Client: The target is glutamate decarboxylase from Bacillota: MWTVIYVSQSIETAKKLIDVLLTNKVISKLRRTNNCNGNESSCYEVLVPSTELETAQDLIFENELF

The starting antibody Fv is: VH: QVQLVQSGSEVKKPGASVTVSCKASGYIFNIPIFHWVRQAPGQGLEWIGWIYPRKGKTNYGQKFEDRVSMTRETSISTAYMELRSLRSDDTAVYYCLTSSFLTGQKPQYWGQGTLVTVSS VL: DIQMTQSPSTLSASVGDRVTITCRASQTISDNLAWYQQKPGKAPNILIYKASILANGVPARFSGGGSGTEFTLTISGLQPDDFATYYCQQSSGRTYTFGQGTKVEIK

Consultant: Every structure and binding effect discussed here is computed, not measured.

Client: Numbering each chain sequentially, round one puts lysine in place of VH Phe101, alanine in place of VH Thr103, arginine in place of VH Gly104 and threonine in place of VL Leu54. What happens?

Consultant: Phe101, in CDR-H3, rests against the target's Ile60 and Phe66. The variant scores below the starting baseline and has no reliable pose. A charge beside that hydrophobic patch may be costly.

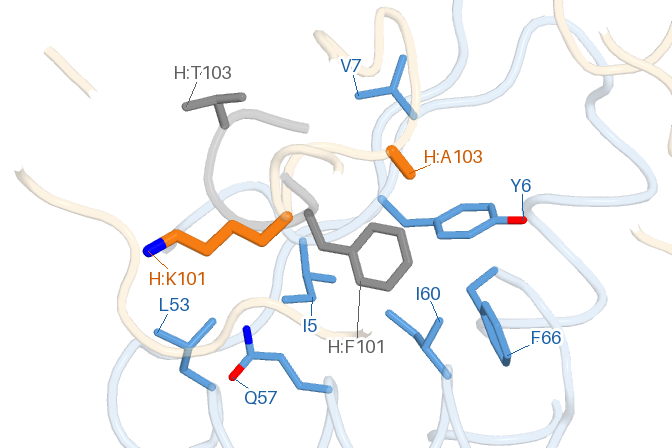
The VH Lys101 and Ala103 edits near target Ile5, Ile60 and Phe66, with old side chains gray, new ones orange and the target blue. Here and below, any dashes link polar atoms that lie close in one sampled model; the description keeps to bonds found in a majority of the models.

Client: Next come isoleucine in place of VH Tyr52, phenylalanine in place of VH Gly104, tryptophan in place of VH Gln105 and tyrosine in place of VL Ile53.

Consultant: Tyr52, in CDR-H2, hydrogen-bonds to target Asp58 and lies against Phe61; Ile53 meets target Gln9. Predicted affinity falls. The placement is uncertain, but isoleucine can supply neither tyrosine's ring nor its hydroxyl.

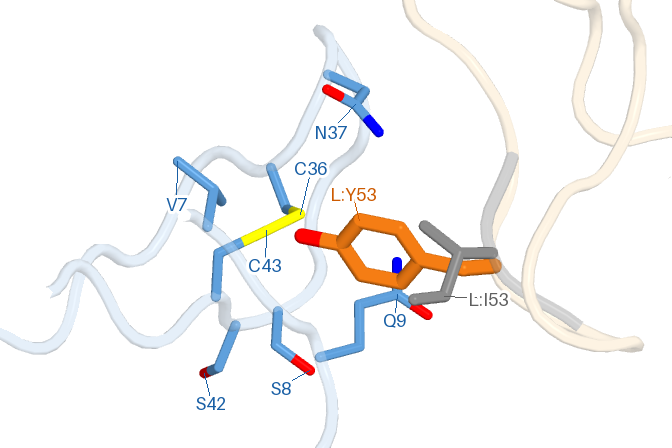
The VL Tyr53 edit near target Val7, Gln9 and Cys36.

Client: What about aspartate in place of VH Ile31, glycine in place of VH Pro32, arginine in place of VL Leu54 and glycine in place of VL Arg94?

Consultant: The VH pair grazes target Gln57, Leu54's backbone bonds to target Asn37, and Arg94 forms a salt bridge with target Glu64. Predicted affinity rises, making this the baseline. VL Arg54 adds a hydrogen bond to target Asn39, while VL Asp31 and Lys50 gain bonds to target Ser8, Gln9 and Tyr6. These may outweigh the lost bridge.

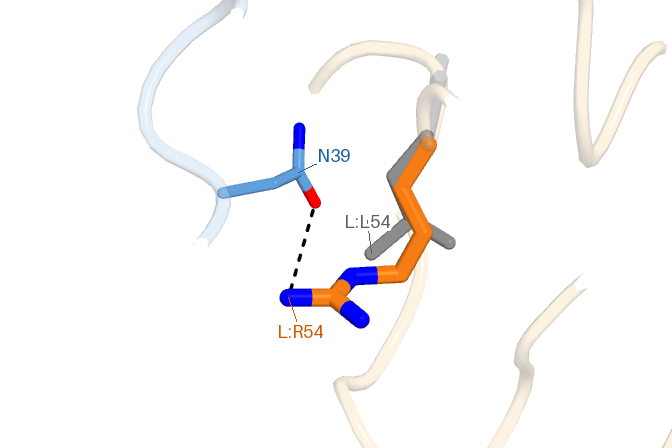
The VL Arg54 edit beside target Asn39.

Client: Round four has threonine in place of VH Tyr52, alanine in place of VH Arg54, phenylalanine in place of VH Leu102 and serine in place of VL Arg54.

Consultant: VH Arg54 pairs with the target's helical Glu54 and Asp58, and Tyr52 also holds Asp58. The modelled interface deteriorates sharply, leaving no trustworthy pose. Removing both partners of that acidic patch is a plausible cause.

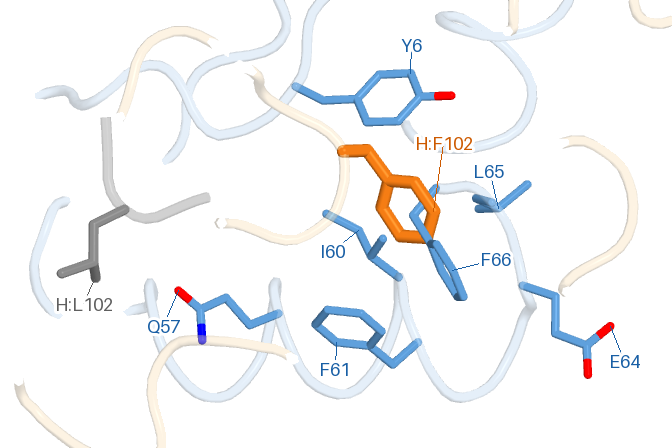
The VH Phe102 edit near target Gln57, Ile60 and Phe61.

Client: And phenylalanine in place of VH Tyr52, asparagine in place of VH Leu102, threonine in place of VH Gly104 and isoleucine in place of VL Asn32?

Consultant: Unlike Tyr52, the last three touch the target only lightly. The set scores below the baseline. Thr104 and Ile32 gain packing, but Asn102 has no steady contact, and Phe52 keeps target Phe61 while losing Asp58, suggesting the hydroxyl matters.

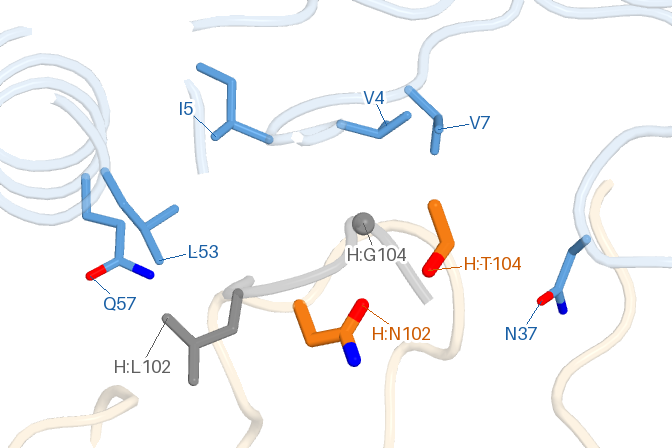
The VH Asn102 and Thr104 edits near target Val4, Ile5 and Leu53.

Client: Now tyrosine in place of VH Gly32, serine in place of VH Leu102, tyrosine in place of VH Gln105 and phenylalanine in place of VL Ile53.

Consultant: Ile53, in CDR-L2, nestles against target Val7, Cys36 and Asn37; the others make glancing contacts. Predicted affinity decreases. Phe53 meets Gln9 and Cys36 instead, and neighboring binder residues lose bonds to Asn37 and Asn39. The ring may fit this loop poorly.

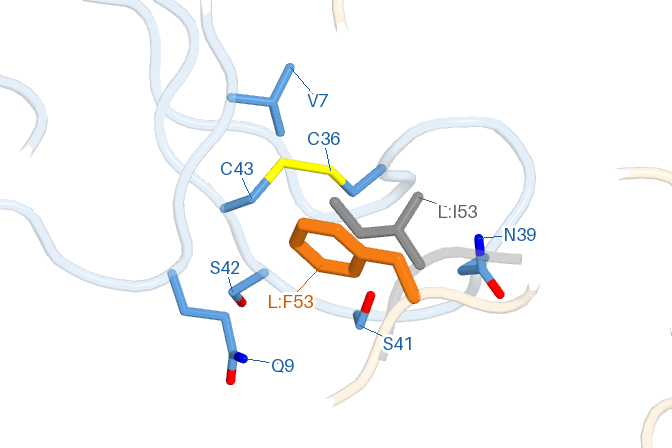
The VL Phe53 edit near target Val7, Gln9 and Cys36.

Client: How about glutamate in place of VH Gly104, proline in place of VL Gly94 and proline in place of VL Tyr96?

Consultant: Tyr96, in CDR-L3, leans on target Phe66, while both glycines merely brush the target. The edits are predicted to destabilize the complex. Glu104 bonds to target Ser8 and Gln9, but the pose shifts, VL Asp31 loses those same partners, and neither proline holds a contact. The losses apparently outweigh the gains.

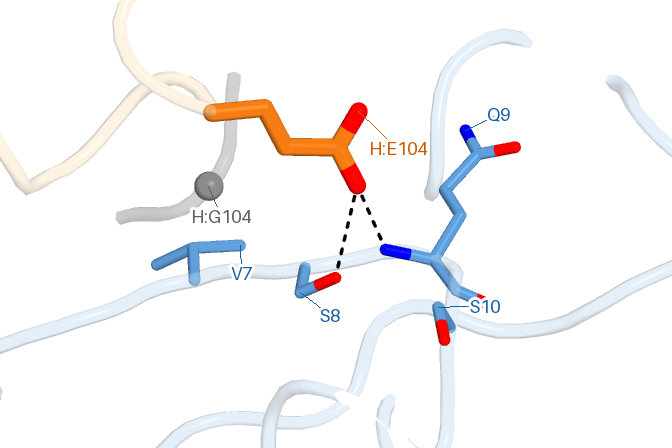
The VH Glu104 edit beside target Ser8 and Gln9.

Client: Round eight uses serine in place of VH Gly32, serine in place of VL Asp31 and asparagine in place of VL Arg54.

Consultant: Asp31 bonds to target Ser8 and Gln9, and Arg54 to target Asn37 and Asn39. Predicted affinity falls. The binder shifts and none of the replacements engages steadily, perhaps because the shorter VL side chains cannot reach those loops.

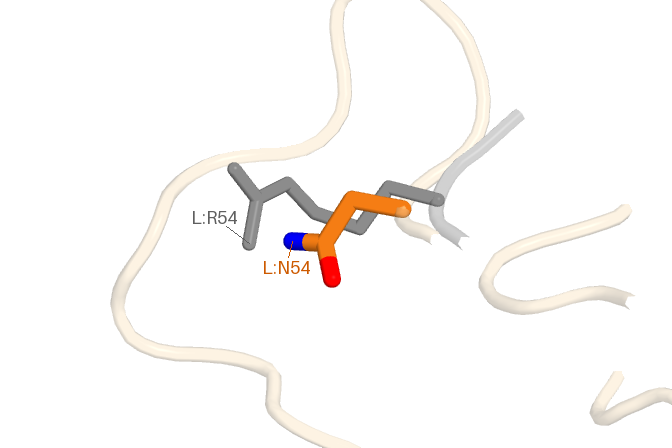
The VL Asn54 edit, with no target residue near enough to draw.

Client: Then threonine in place of VH Asp31, asparagine in place of VH Arg54, arginine in place of VH Lys57 and phenylalanine in place of VL Arg54?

Consultant: VH Arg54 and Lys57 form salt bridges with the target's Glu54, Asp58 and Glu64. The modelled interface deteriorates. In a shifted pose, Asn54 bonds to target Gln57, Arg57 lies on target Phe61, and Phe54 only skims target Asn39. The lost charge pairing probably contributes.

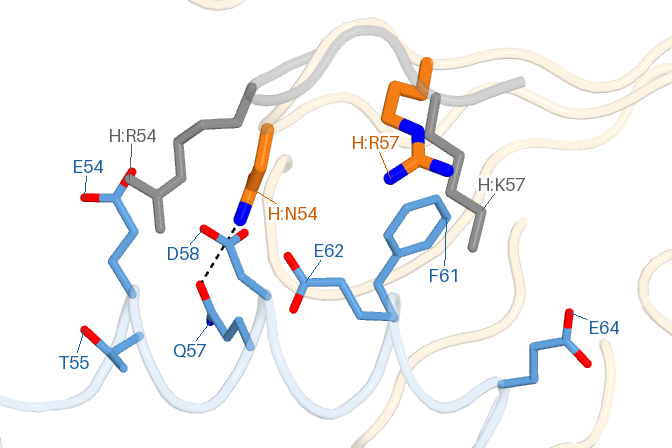
The VH Asn54 and Arg57 edits near target Glu54, Gln57, Asp58 and Phe61.

Client: Consider leucine in place of VH Trp50, valine in place of VH Tyr52, methionine in place of VH Lys57 and tyrosine in place of VH Gly104.

Consultant: Trp50 and Tyr52 cover target Phe66 and Phe61, and Lys57 pairs with target Glu64. This scores far below the baseline, with no dependable pose. Smaller aliphatic groups probably cannot replace that aromatic surface.

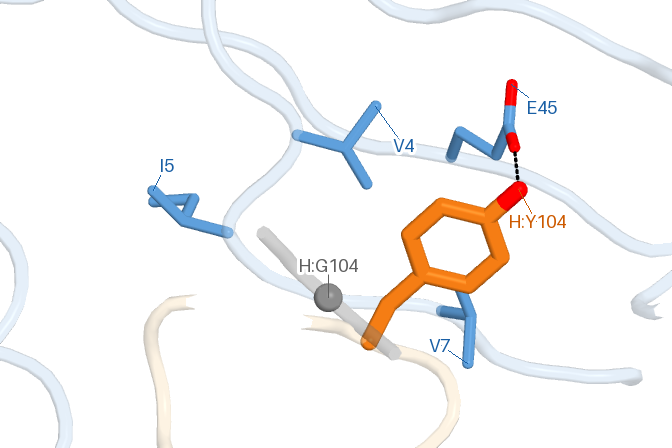
The VH Tyr104 edit near target Val4, Ile5 and Val7.

Client: What of glutamate in place of VH Gly104, tyrosine in place of VL Asn56, aspartate in place of VL Gly94 and aspartate in place of VL Tyr96?

Consultant: Asn56 bonds to target Asn37, while Gly94 and Tyr96 face the end of the target, around Glu64 and Phe66. Predicted affinity falls steeply. No pose is convincing, though added acids could repel Glu64.

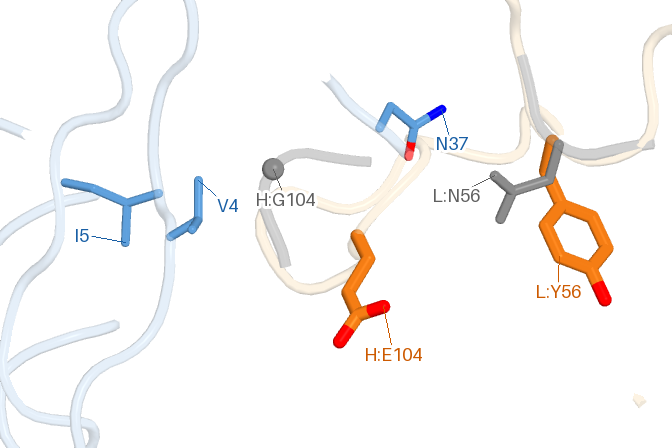
The VH Glu104 and VL Tyr56 edits near target Val4, Ile5 and Asn37.

Client: Round twelve puts threonine in place of VH Asn30 and leucine in place of VH Phe101.

Consultant: Asn30 grazes target Gln57, and Phe101 sits against target Phe61 and Phe66. The modelled interface improves, and the pair joins the baseline. Thr30's backbone bonds to Gln57, and Leu101 contacts Gln57, Ile60 and Phe66. VH Thr103 gains bonds to the target backbone at Ile5 and Val7, so leucine may let CDR-H3 settle along that strand, though neither edit is isolated.

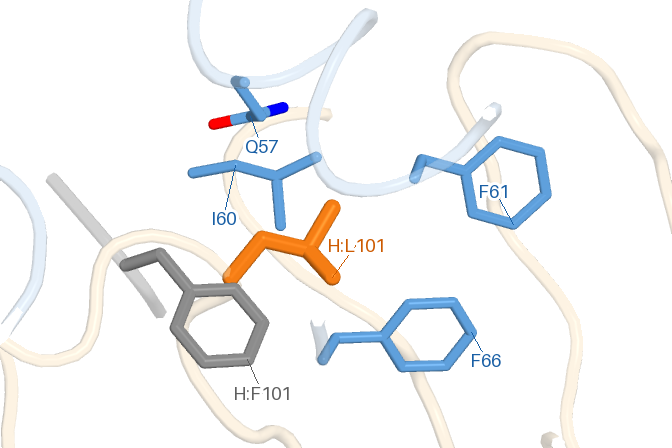
The VH Leu101 edit among target Gln57, Ile60, Phe61 and Phe66.

Client: Next are phenylalanine in place of VH Leu102, asparagine in place of VL Asp31, leucine in place of VL Asn56 and glutamine in place of VL Tyr96.

Consultant: Leu102 touches target Ile5 and Gln57, Asp31 bonds to target Ser8, and Tyr96 brushes target Phe66. Predicted affinity decreases. Phe102 adds contact with target Leu53, but Asn31 and Gln96 disengage and VL Tyr49 loses contacts, so the cost may lie in VL.

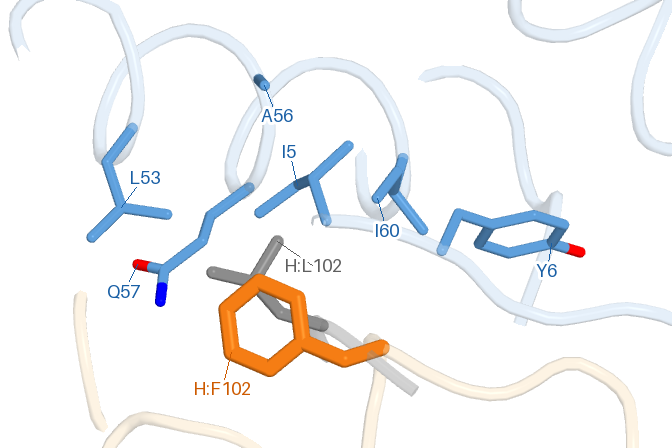
The VH Phe102 edit near target Ile5, Leu53 and Gln57.

Client: And phenylalanine in place of VH Leu102 with aspartate in place of VH Thr103, glycine in place of VL Asp31 and glycine in place of VL Ala55?

Consultant: Thr103 bonds to the target strand, Asp31 to Ser8, and Ala55 skims target Asn37. Predicted affinity is essentially unchanged, so the baseline stays. Asp103 keeps the strand bonds, and Phe102 spreads onto target Leu53, Ala56 and Ile60, possibly offsetting the lost Ser8 bond.

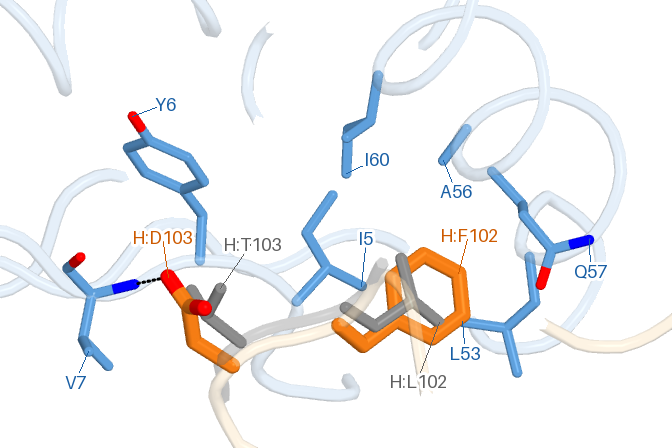
The VH Phe102 and Asp103 edits near target Ile5, Tyr6, Val7 and Ile60.

Client: Now glycine in place of VH Thr103, glutamate in place of VH Gln108 and isoleucine in place of VL Ala51.

Consultant: Only Thr103 has steady contacts, with target Ile5 and Val7. The edits are predicted to stabilize the complex and become the baseline. Gly103 keeps the Ile5 backbone bond, while Glu108 stays unengaged. Ile51 meets target Gln9, as does VL Asp31, so a closer fit around that loop may explain the gain.

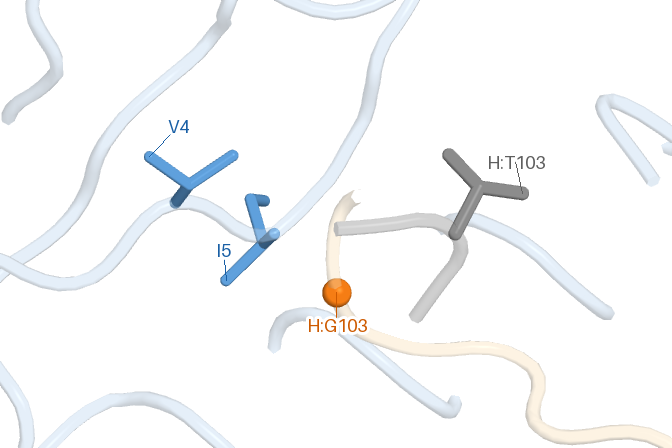
The VH Gly103 edit beside target Val4 and Ile5.

Client: What about glutamate in place of VH Gly103 and leucine in place of VL Ser91?

Consultant: Gly103 pairs backbones with target Ile5, and Ser91 grazes target Phe66. The variant scores below the baseline. Glu103 meets target Tyr6 and Leu91 reaches Phe66, but the Ile5 bond and VL Arg54's side-chain contacts with Asn39 disappear, probably outweighing the extra packing.

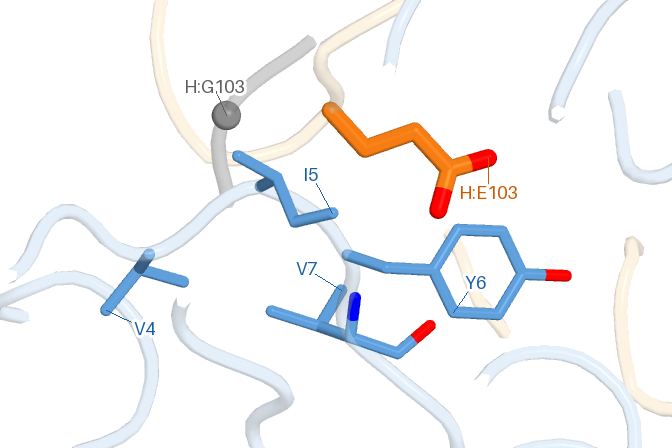
The VH Glu103 edit near target Ile5 and Tyr6.

Client: Which design comes out best?

Consultant: The one combining rounds three, twelve and fifteen, which scores far above the start with a confidently predicted interface: VH: QVQLVQSGSEVKKPGASVTVSCKASGYIFTDGIFHWVRQAPGQGLEWIGWIYPRKGKTNYGQKFEDRVSMTRETSISTAYMELRSLRSDDTAVYYCLTSSLLGGQKPEYWGQGTLVTVSS VL: DIQMTQSPSTLSASVGDRVTITCRASQTISDNLAWYQQKPGKAPNILIYKISIRANGVPARFSGGGSGTEFTLTISGLQPDDFATYYCQQSSGGTYTFGQGTKVEIK

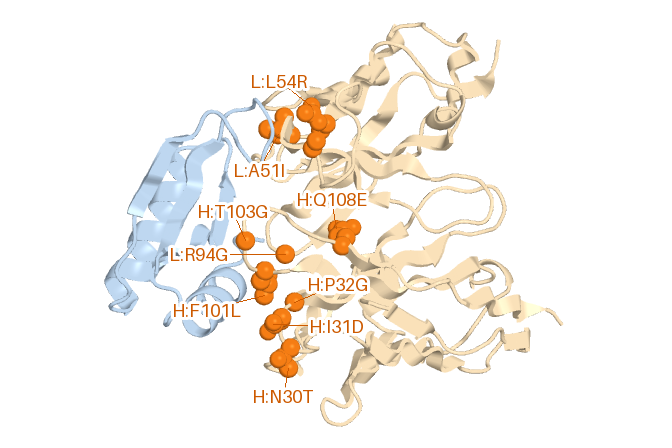
The final complex, with the target pale blue, the binder pale orange and side chains differing from the start as orange spheres.

Client: So what does this target want?

Consultant: The predictions favor hydrophobic cover for the target's Phe61 and Phe66, from VH Ile33, Trp50, Tyr52 and Leu101 and VL Tyr96. Target Glu54 and Asp58 suit VH Arg54's positive charge and Tyr52's hydroxyl. The strand at target Ile5 suits a hydrophobic VH 102 and backbone pairing from VH 103. Around the target's loops, they favor hydrogen-bonding VL Asp31, Lys50 and Arg54, with isoleucines at VL 51 and 53.

They disfavor charge at VH 101, polar residues at VH 102, acids near target Glu64, and replacing VH Tyr52 or Gly104. Since edits always come in groups, each single-position preference remains an inference.